Mutations at the interface of a minibinder designed against a bacterial hemoglobin

The target was a bacterial hemoglobin from Rhodobacterales, possibly a single domain of it: MAIDDSDIRLVRKGWATAVAAADQTAQSFYANLFRIAPGTRPLFREDIDVQGRKLVETLDFIVDHLDELDTLLPAARDLAIRHTAYGVQTEHYDHVGTALITTLQDLLGRDFTDEDQAAWTRVYGTLSGQMIAATSA

The starting design was an 83-residue minibinder: DKTFLDKIFTEEEKSDDYPLYRLMKMIARRIYGDPNSLLAKDFKKKNGISEDDDDESDERIEAFMDFLFTPGFMFIFATLLGN

In silico complex, binder last:
């Protein structure tokens, strides 16, 4: 299983803009998450700025390794198998994914096209173990 | 006292042979080794470690992993990467 080179390029393009405004991106993400899923707020006892730095640095690593799925996919499957141990329920995937997409849309505006959103959705589905068939047709 | 990672990983799973732990350690090494990392600087300050300390041993990185992968952040990491 491999991520299409065109999807990687689109994800890396959008992410480069997001990481250039890292504090804004992280603050927007958590604001969106807490608006969408207010019940998640008690999980975050640390300073939101610290949480934001962790988010950005970790996503930056993942985005840099999208062409190295041997590194990412076994870990992603282990996370999926153990998700309840980390306090994750099925609805949280939708909440977090929506918060991330909304953050990118807000940050990038017209530069975040339908193709960009589709690329991010396919990459997330591949990493999360949701088998979304990418069609070349 | 046990860290959060001690509670979710067995001793056997805390090794480079287990993909999730290995990935988390790779992430920690990259952040810790970045001279511009505010997270690494914050960790060093909290632990009385000089900014010019160059220790990147497994022990140091595993301690930094405990700083990074708290319950709240592990929730985010698991929802972004695992499903």
């Amino acid at each position: 299983m491999a991520i299409d080179d065109s999807d990687i390029r689109l994800v890396r393009k959008g992410w480069a803009t997001a990481v250039a405004a890292a504090d804004q991106t992280a603050q927007s993400f958590y604001a969106n998450l807490f608006r969408i899923a207010p019940g998640t707020r008690p999980l975050f006892r640390e300073d939101i700025d610290v949480q934001g730095r962790k988010l950005v640095e970790t996503l930056d690593f993942i985005v840099d390794h999208l062409d190295e799925l041997d590194t990412l996919l076994p870990a992603a499957r282990d996370l999926a198998i153990r998700h309840t141990a980390y306090g994750v329920q099925t609805e949280h995937y939708d909440h977090v994914g929506t918060a991330l997409i909304t953050t990118l849309q807000d940050l990038l505006g017209r530069d975040f096209t339908d193709e960009d959103q589709a690329a991010w959705t396919r990459v997330y589905g591949t990493l999360s173990g949701q088998m979304i068939a990418a069609t070349s047709a | 006292d046990k860290t959060f990672l001690d509670k979710i990983f067995t001793e056997e799973e805390k090794s480079d042979d287990y993909p999730l732990y290995r990935l988390m350690k790779m992430i920690a090494r990259r952040i810790y080794g970045d001279p511009n990392s505010l997270l690494a600087k914050d960790f060093k300050k909290k632990n009385g470690i000089s900014e010019d300390d160059d220790d990147e041993s497994d022990e140091r990185i595993e301690a930094f992993m405990d700083f990074l992968f708290t319950p709240g952040f592990m929730f985010i990491f698991a929802t972004l990467l695992g499903n």

The site comprised a largely nonpolar cleft, lined by target Phe29, Phe44, Leu59, Leu79 and Val96, and a neighboring surface where target Phe61 lay near charged residues such as Lys54 and Glu57. Binder helix 5 occupied the cleft, while helices 2 to 4 covered that surface. All structures were predicted, and every outcome was computed from their interfaces rather than measured. Each design was made from, and compared with, the best so far, called the incumbent.

Design 1 combined F9Y, L80A and N83Q. Binder Leu80, in helix 5, touched target Leu59 and Val96; in the loops, Phe9 met target Arg82, and Asn83 met target Tyr93 and Ser128. The combination was predicted to be severely damaging. Tyr9 kept its partner, but Ala80 only grazed the cleft and Gln83 lost target Ser128. Lost nonpolar bulk was a plausible cause, although this design could not separate the mutations.

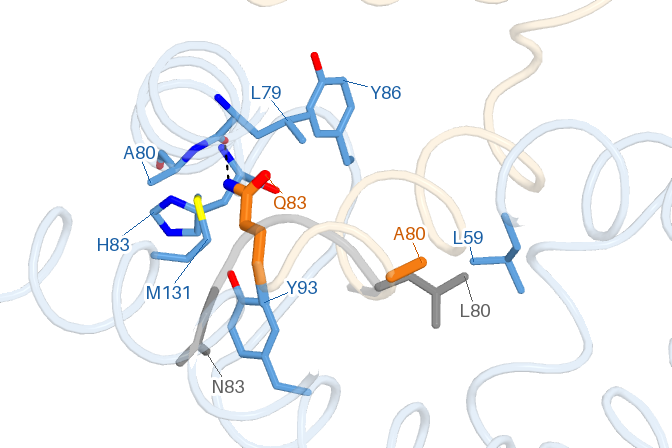
N83Q and L80A are shown with target Leu59, Leu79 and Tyr93, with old side chains gray, new ones orange and target residues blue. The close-ups each come from a single predicted structure, whose polar contacts are dashed; the text counts only contacts that most of the models share.

Design 2 paired P19L in helix 2 with A78L in helix 5. Binder Pro19 rested on target Pro74, and Ala78 on target Tyr86. Together the mutations were expected to hurt greatly. Leu19 met target Ala75 instead, Leu78 met target His83, and helix 2 lost some packing. The larger side chains may have disturbed how both helices sat.

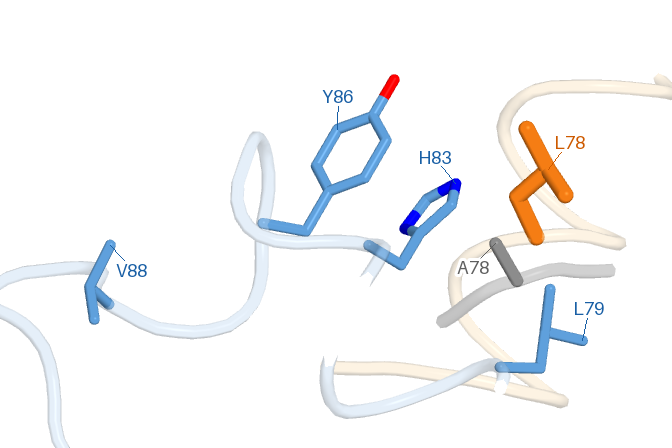
A78L is shown with target Leu79, His83, Tyr86 and Val88.

Design 3 carried L20S, replacing a helix 2 leucine that touched target Ala75, Asp78 and Leu79. It was predicted to be tolerated, without improvement, and was not kept. Ser20 lost target Ala75 but hydrogen-bonded to Asp78, suggesting that polar bonding could offset lost packing here.

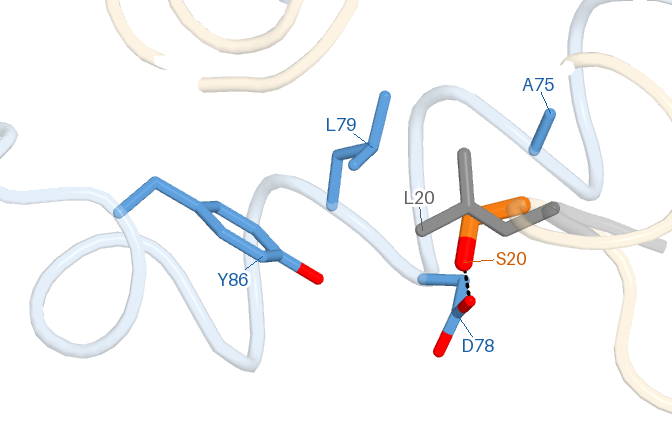
L20S is shown with target Ala75, Asp78 and Leu79.

Design 4 introduced I8Y, L20M and F67R. Binder Ile8, in helix 1, touched target Tyr86 and made a backbone hydrogen bond with target Arg82. Leu20 lay against target Ala75, Asp78 and Leu79, and Phe67, in helix 4, made a backbone hydrogen bond with target Lys54. The set was predicted to be damaging. Tyr8 lost its hydrogen bond, Met20 extended toward target Arg82 and Tyr86, and Arg67 kept its bond. Crowding near target Arg82 or added positive charge near target Lys54 could have contributed.

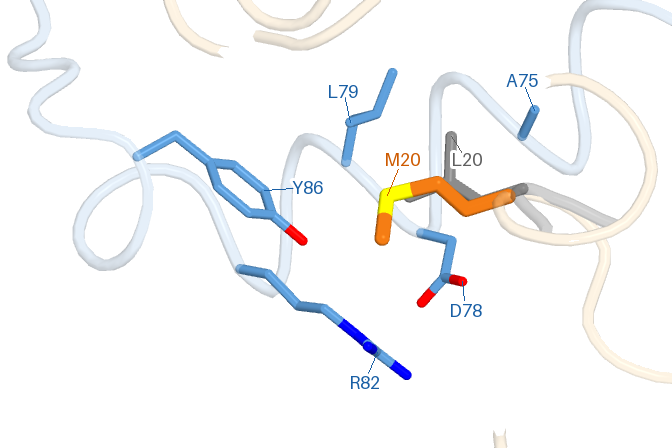
L20M is shown with target Asp78, Leu79, Arg82 and Tyr86.

Design 5 carried L80A alone, shortening the side chain that touched target Leu59 and Val96. This mutation was expected to hurt severely. Ala80 still met target Leu59 but no longer reached Val96, probably leaving a cavity. L80A could therefore have accounted for the loss in design 1.

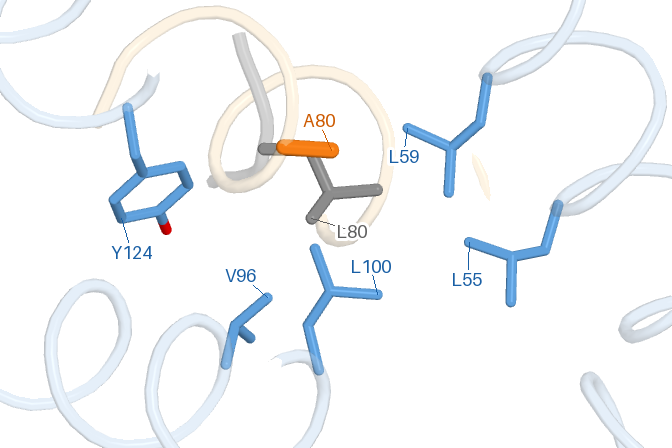
L80A is shown with target Leu55, Leu59, Val96 and Leu100.

Design 6 placed I76A and F77Y in helix 5. Binder Ile76 lay against target Phe29, Tyr30 and Phe44, and Phe77 against target Thr58 and Leu79. The pair was predicted to be highly damaging. Ala76 retained only target Phe44, and Tyr77 only target Thr58. An underfilled aromatic pocket, a poorly accommodated hydroxyl, or both may have been responsible.

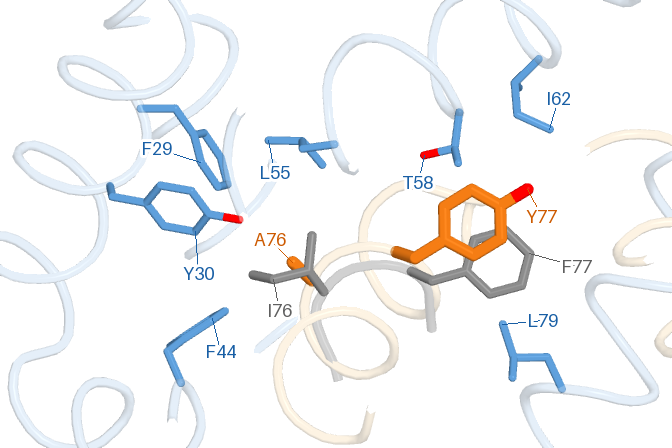
I76A and F77Y are shown with target Phe29, Tyr30, Phe44, Thr58 and Leu79.

Design 7 altered helix 2 with L23H and I31V. Binder Leu23 contacted target Phe61, Leu72 and Ala75, while Ile31 contacted target Glu57. These mutations were expected to hurt badly. The binder could not be placed reliably, so its new contacts were unknown. A polar histidine may have suited the nonpolar patch poorly, but its effect was not isolated.

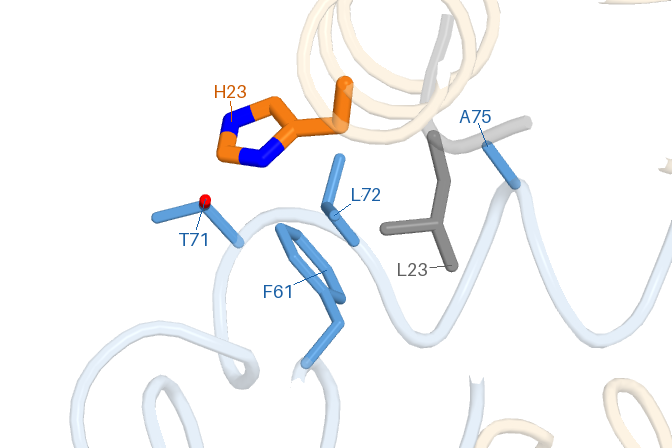
L23H is shown with target Phe61, Thr71, Leu72 and Ala75.

Design 8 carried A78P, at the helix 5 alanine that touched target Tyr86. Proline was predicted to be damaging. Pro78 met target Leu79, His83 and Tyr93 instead, while binder Phe73, Met74 and Phe75 lost contacts. Proline lacks the amide hydrogen needed for helical bonding and, like leucine, may have displaced the helix where alanine fitted.

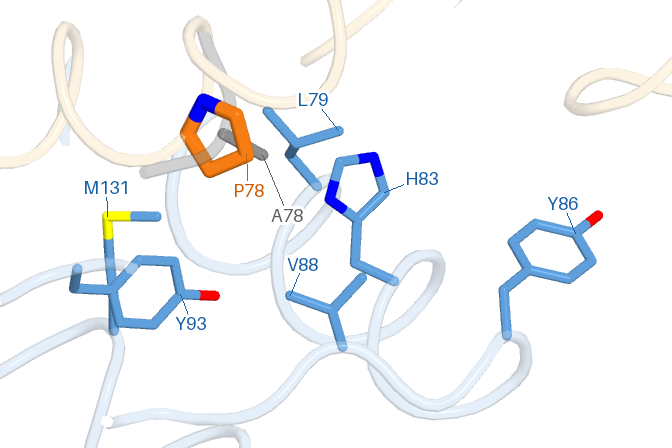
A78P is shown with target Leu79, His83, Tyr86 and Tyr93.

Design 9 introduced K25R in helix 2, where the lysine had no consistent target contact. The mutation was predicted to be advantageous, and this design became the incumbent. Arg25 also lacked a partner, but binder Ser37 and Thr70 gained hydrogen bonds to target Glu57 and Lys54, respectively. Binder Asp42 formed a salt bridge with target Arg53, and binder Asp34 no longer lay near the like charge of target Glu57. The benefit was presumably indirect; similar contacts had appeared in design 2 without rescuing it.

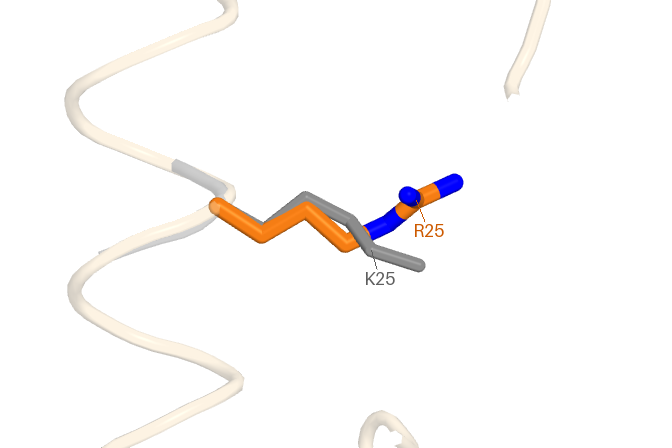
K25R is shown, with no target residue near enough to draw.

Design 10 added I27Q, F73V and L80K to that incumbent. Binder Ile27, in helix 2, touched target Thr58 and Phe61. In helix 5, Phe73 touched target Lys54, Leu55 and Thr58, and Leu80 touched target Leu59 and Val96. The trio was expected to hurt greatly. The binder shifted, Gln27 traded target Thr58 for a hydrogen bond to the Glu57 backbone, Val73 lost target Leu55, and Lys80 merely brushed target Leu127. Charged lysine probably failed to fill the nonpolar pocket, as alanine had failed, though the other mutations may have contributed.

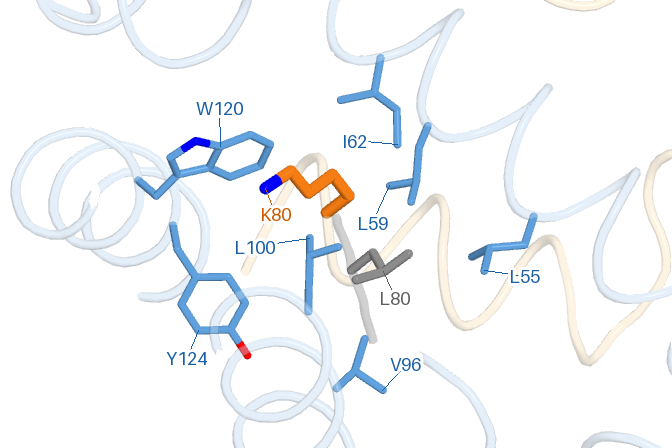
L80K is shown with target Leu59, Val96, Leu100 and Tyr124.

Design 11 combined I31E and L81N. Binder Ile31 rested on target Glu57, and Leu81, in helix 5, on target Ile62, Ala76, Leu79 and Leu127. This pair was predicted to be severely damaging. Glu31 brought a negative charge beside target Glu57, and Asn81 kept only target Ile62. Repulsion and lost hydrophobic packing were both plausible causes.

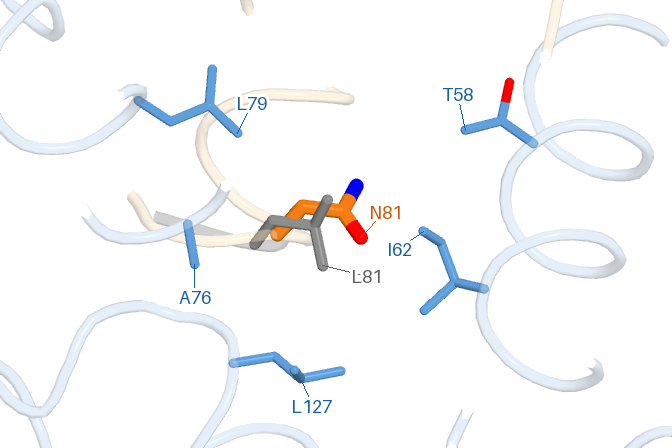
L81N is shown with target Ile62, Ala76, Leu79 and Leu127.

Design 12 carried D34N in a loop and A63E in helix 4; neither original residue consistently touched the target in the incumbent. The mutations were expected to help, and both were carried forward with K25R. Neither new residue gained a partner, so contacts did not explain the improvement. Removing negative charge from the region facing target Glu57 was one possibility.

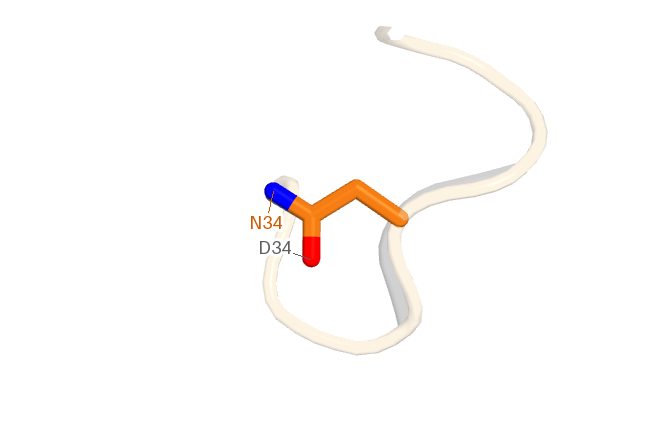
D34N is shown, with no target residue within drawing distance.

Design 13 introduced D1S, T70D and N83Q, all outside the helices. Binder Asp1 had no stable partner, Thr70 hydrogen-bonded to target Glu46 and Lys54, and Asn83 lay against target Tyr93 with a backbone hydrogen bond. Predicted to be advantageous, all three entered the incumbent. Ser1 remained free, while Asp70 formed a salt bridge with target Lys54 and a hydrogen bond with target Gln51. Gln83 bonded backbone to backbone with target Ala76 and touched target Ser128 and Gly129. The charge pairing plausibly helped, but no mutation could be credited alone.

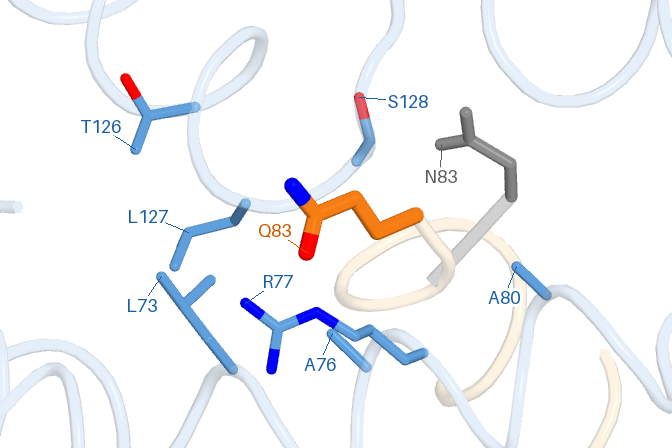
N83Q is shown with target Ala76, Leu127 and Ser128, with the old binder superimposed on the new pose.

Design 14 paired F9E with T79M. Binder Phe9 now only grazed target Arg82, while Thr79, in helix 5, touched target Val88, His92 and Val96 and made a backbone hydrogen bond with target Tyr124. The pair was expected to hurt. Glu9 had no stable contact, whereas Met79 kept its partners and added target Tyr93. Binder Ile8 and Ala78 lost target Tyr86, which met binder Phe4 and Lys7 instead, perhaps a less favorable arrangement.

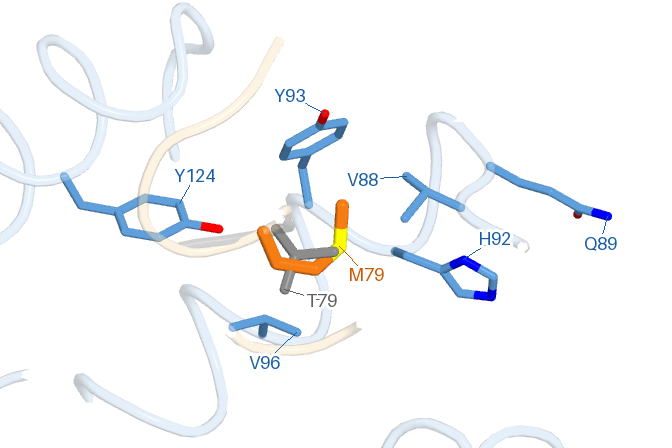
T79M is shown with target Val88, His92, Tyr93 and Val96.

Design 15 carried I8L, at the residue that touched target Tyr86 and hydrogen-bonded to target Arg82. The exchange was predicted to be neutral, and the incumbent stood. Leu8 preserved both interactions, probably because it resembled isoleucine in size and chemistry, unlike the earlier tyrosine.

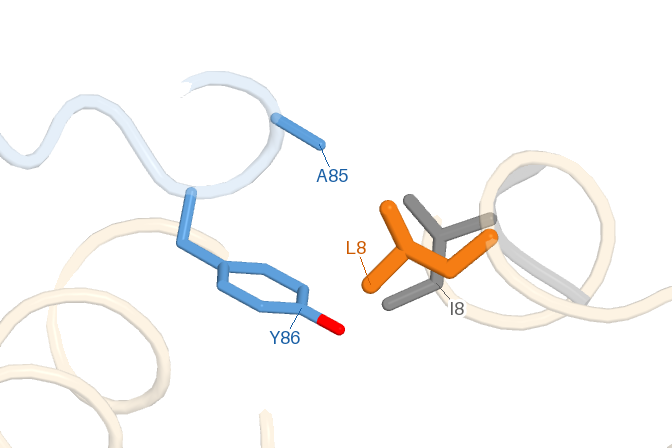
I8L is shown with target Ala85 and Tyr86.

Design 16 combined F9V and M74Q. Binder Phe9 lightly contacted target Arg82, and Met74, in helix 5, rested on target Tyr86. The mutations were predicted to be damaging. Neither new residue held a consistent contact, so lost packing at either position could have explained the decline.

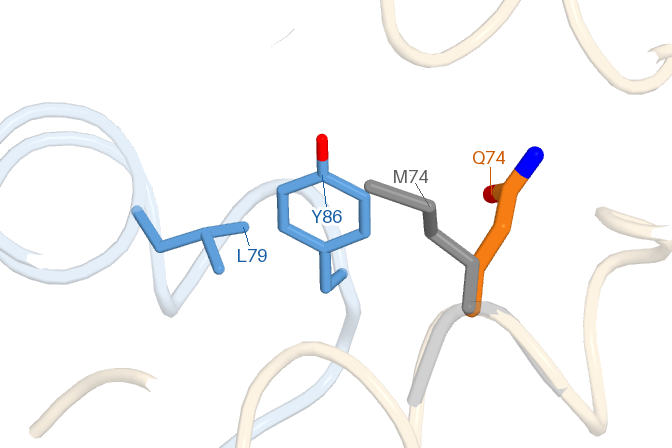
M74Q is shown with target Leu79 and Tyr86.

The best overall was design 13, which carried D1S, K25R, D34N, A63E, T70D and N83Q and was predicted to be far better than the start: SKTFLDKIFTEEEKSDDYPLYRLMRMIARRIYGNPNSLLAKDFKKKNGISEDDDDESDERIEEFMDFLFDPGFMFIFATLLGQ

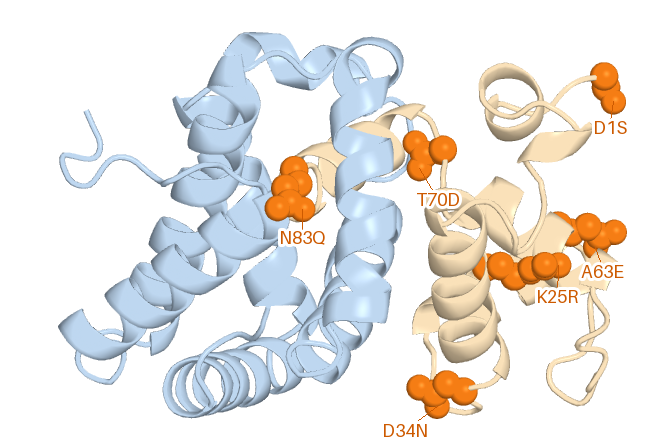
The final complex is shown with the target pale blue, the binder pale orange and side chains that differ from the start as orange spheres.

The predictions favored a binder that filled the cleft with a hydrophobic helix, built on Phe73, Phe75, Ile76, Phe77, Leu80 and Leu81. Single mutations supported a bulky nonpolar side chain at binder position 80 and alanine over proline at 78. Support for the others, and for Met74 and Thr79, came from combined mutations or, for Phe75, contacts alone. Outside the cleft, the favored binder kept nonpolar Leu23 and Ile27 against target Phe61, and accepted isoleucine or leucine at position 8 and leucine or serine at 20. At the rim, it paired Glu13, Asp42 and Asp70 with target Arg82, Arg53 and Lys54, respectively, and Arg30 with target Asp60 and Asp64. The predictions disfavored designs that shrank the cleft-filling residues or made them polar, enlarged binder position 78, or placed negative charge beside target Glu57.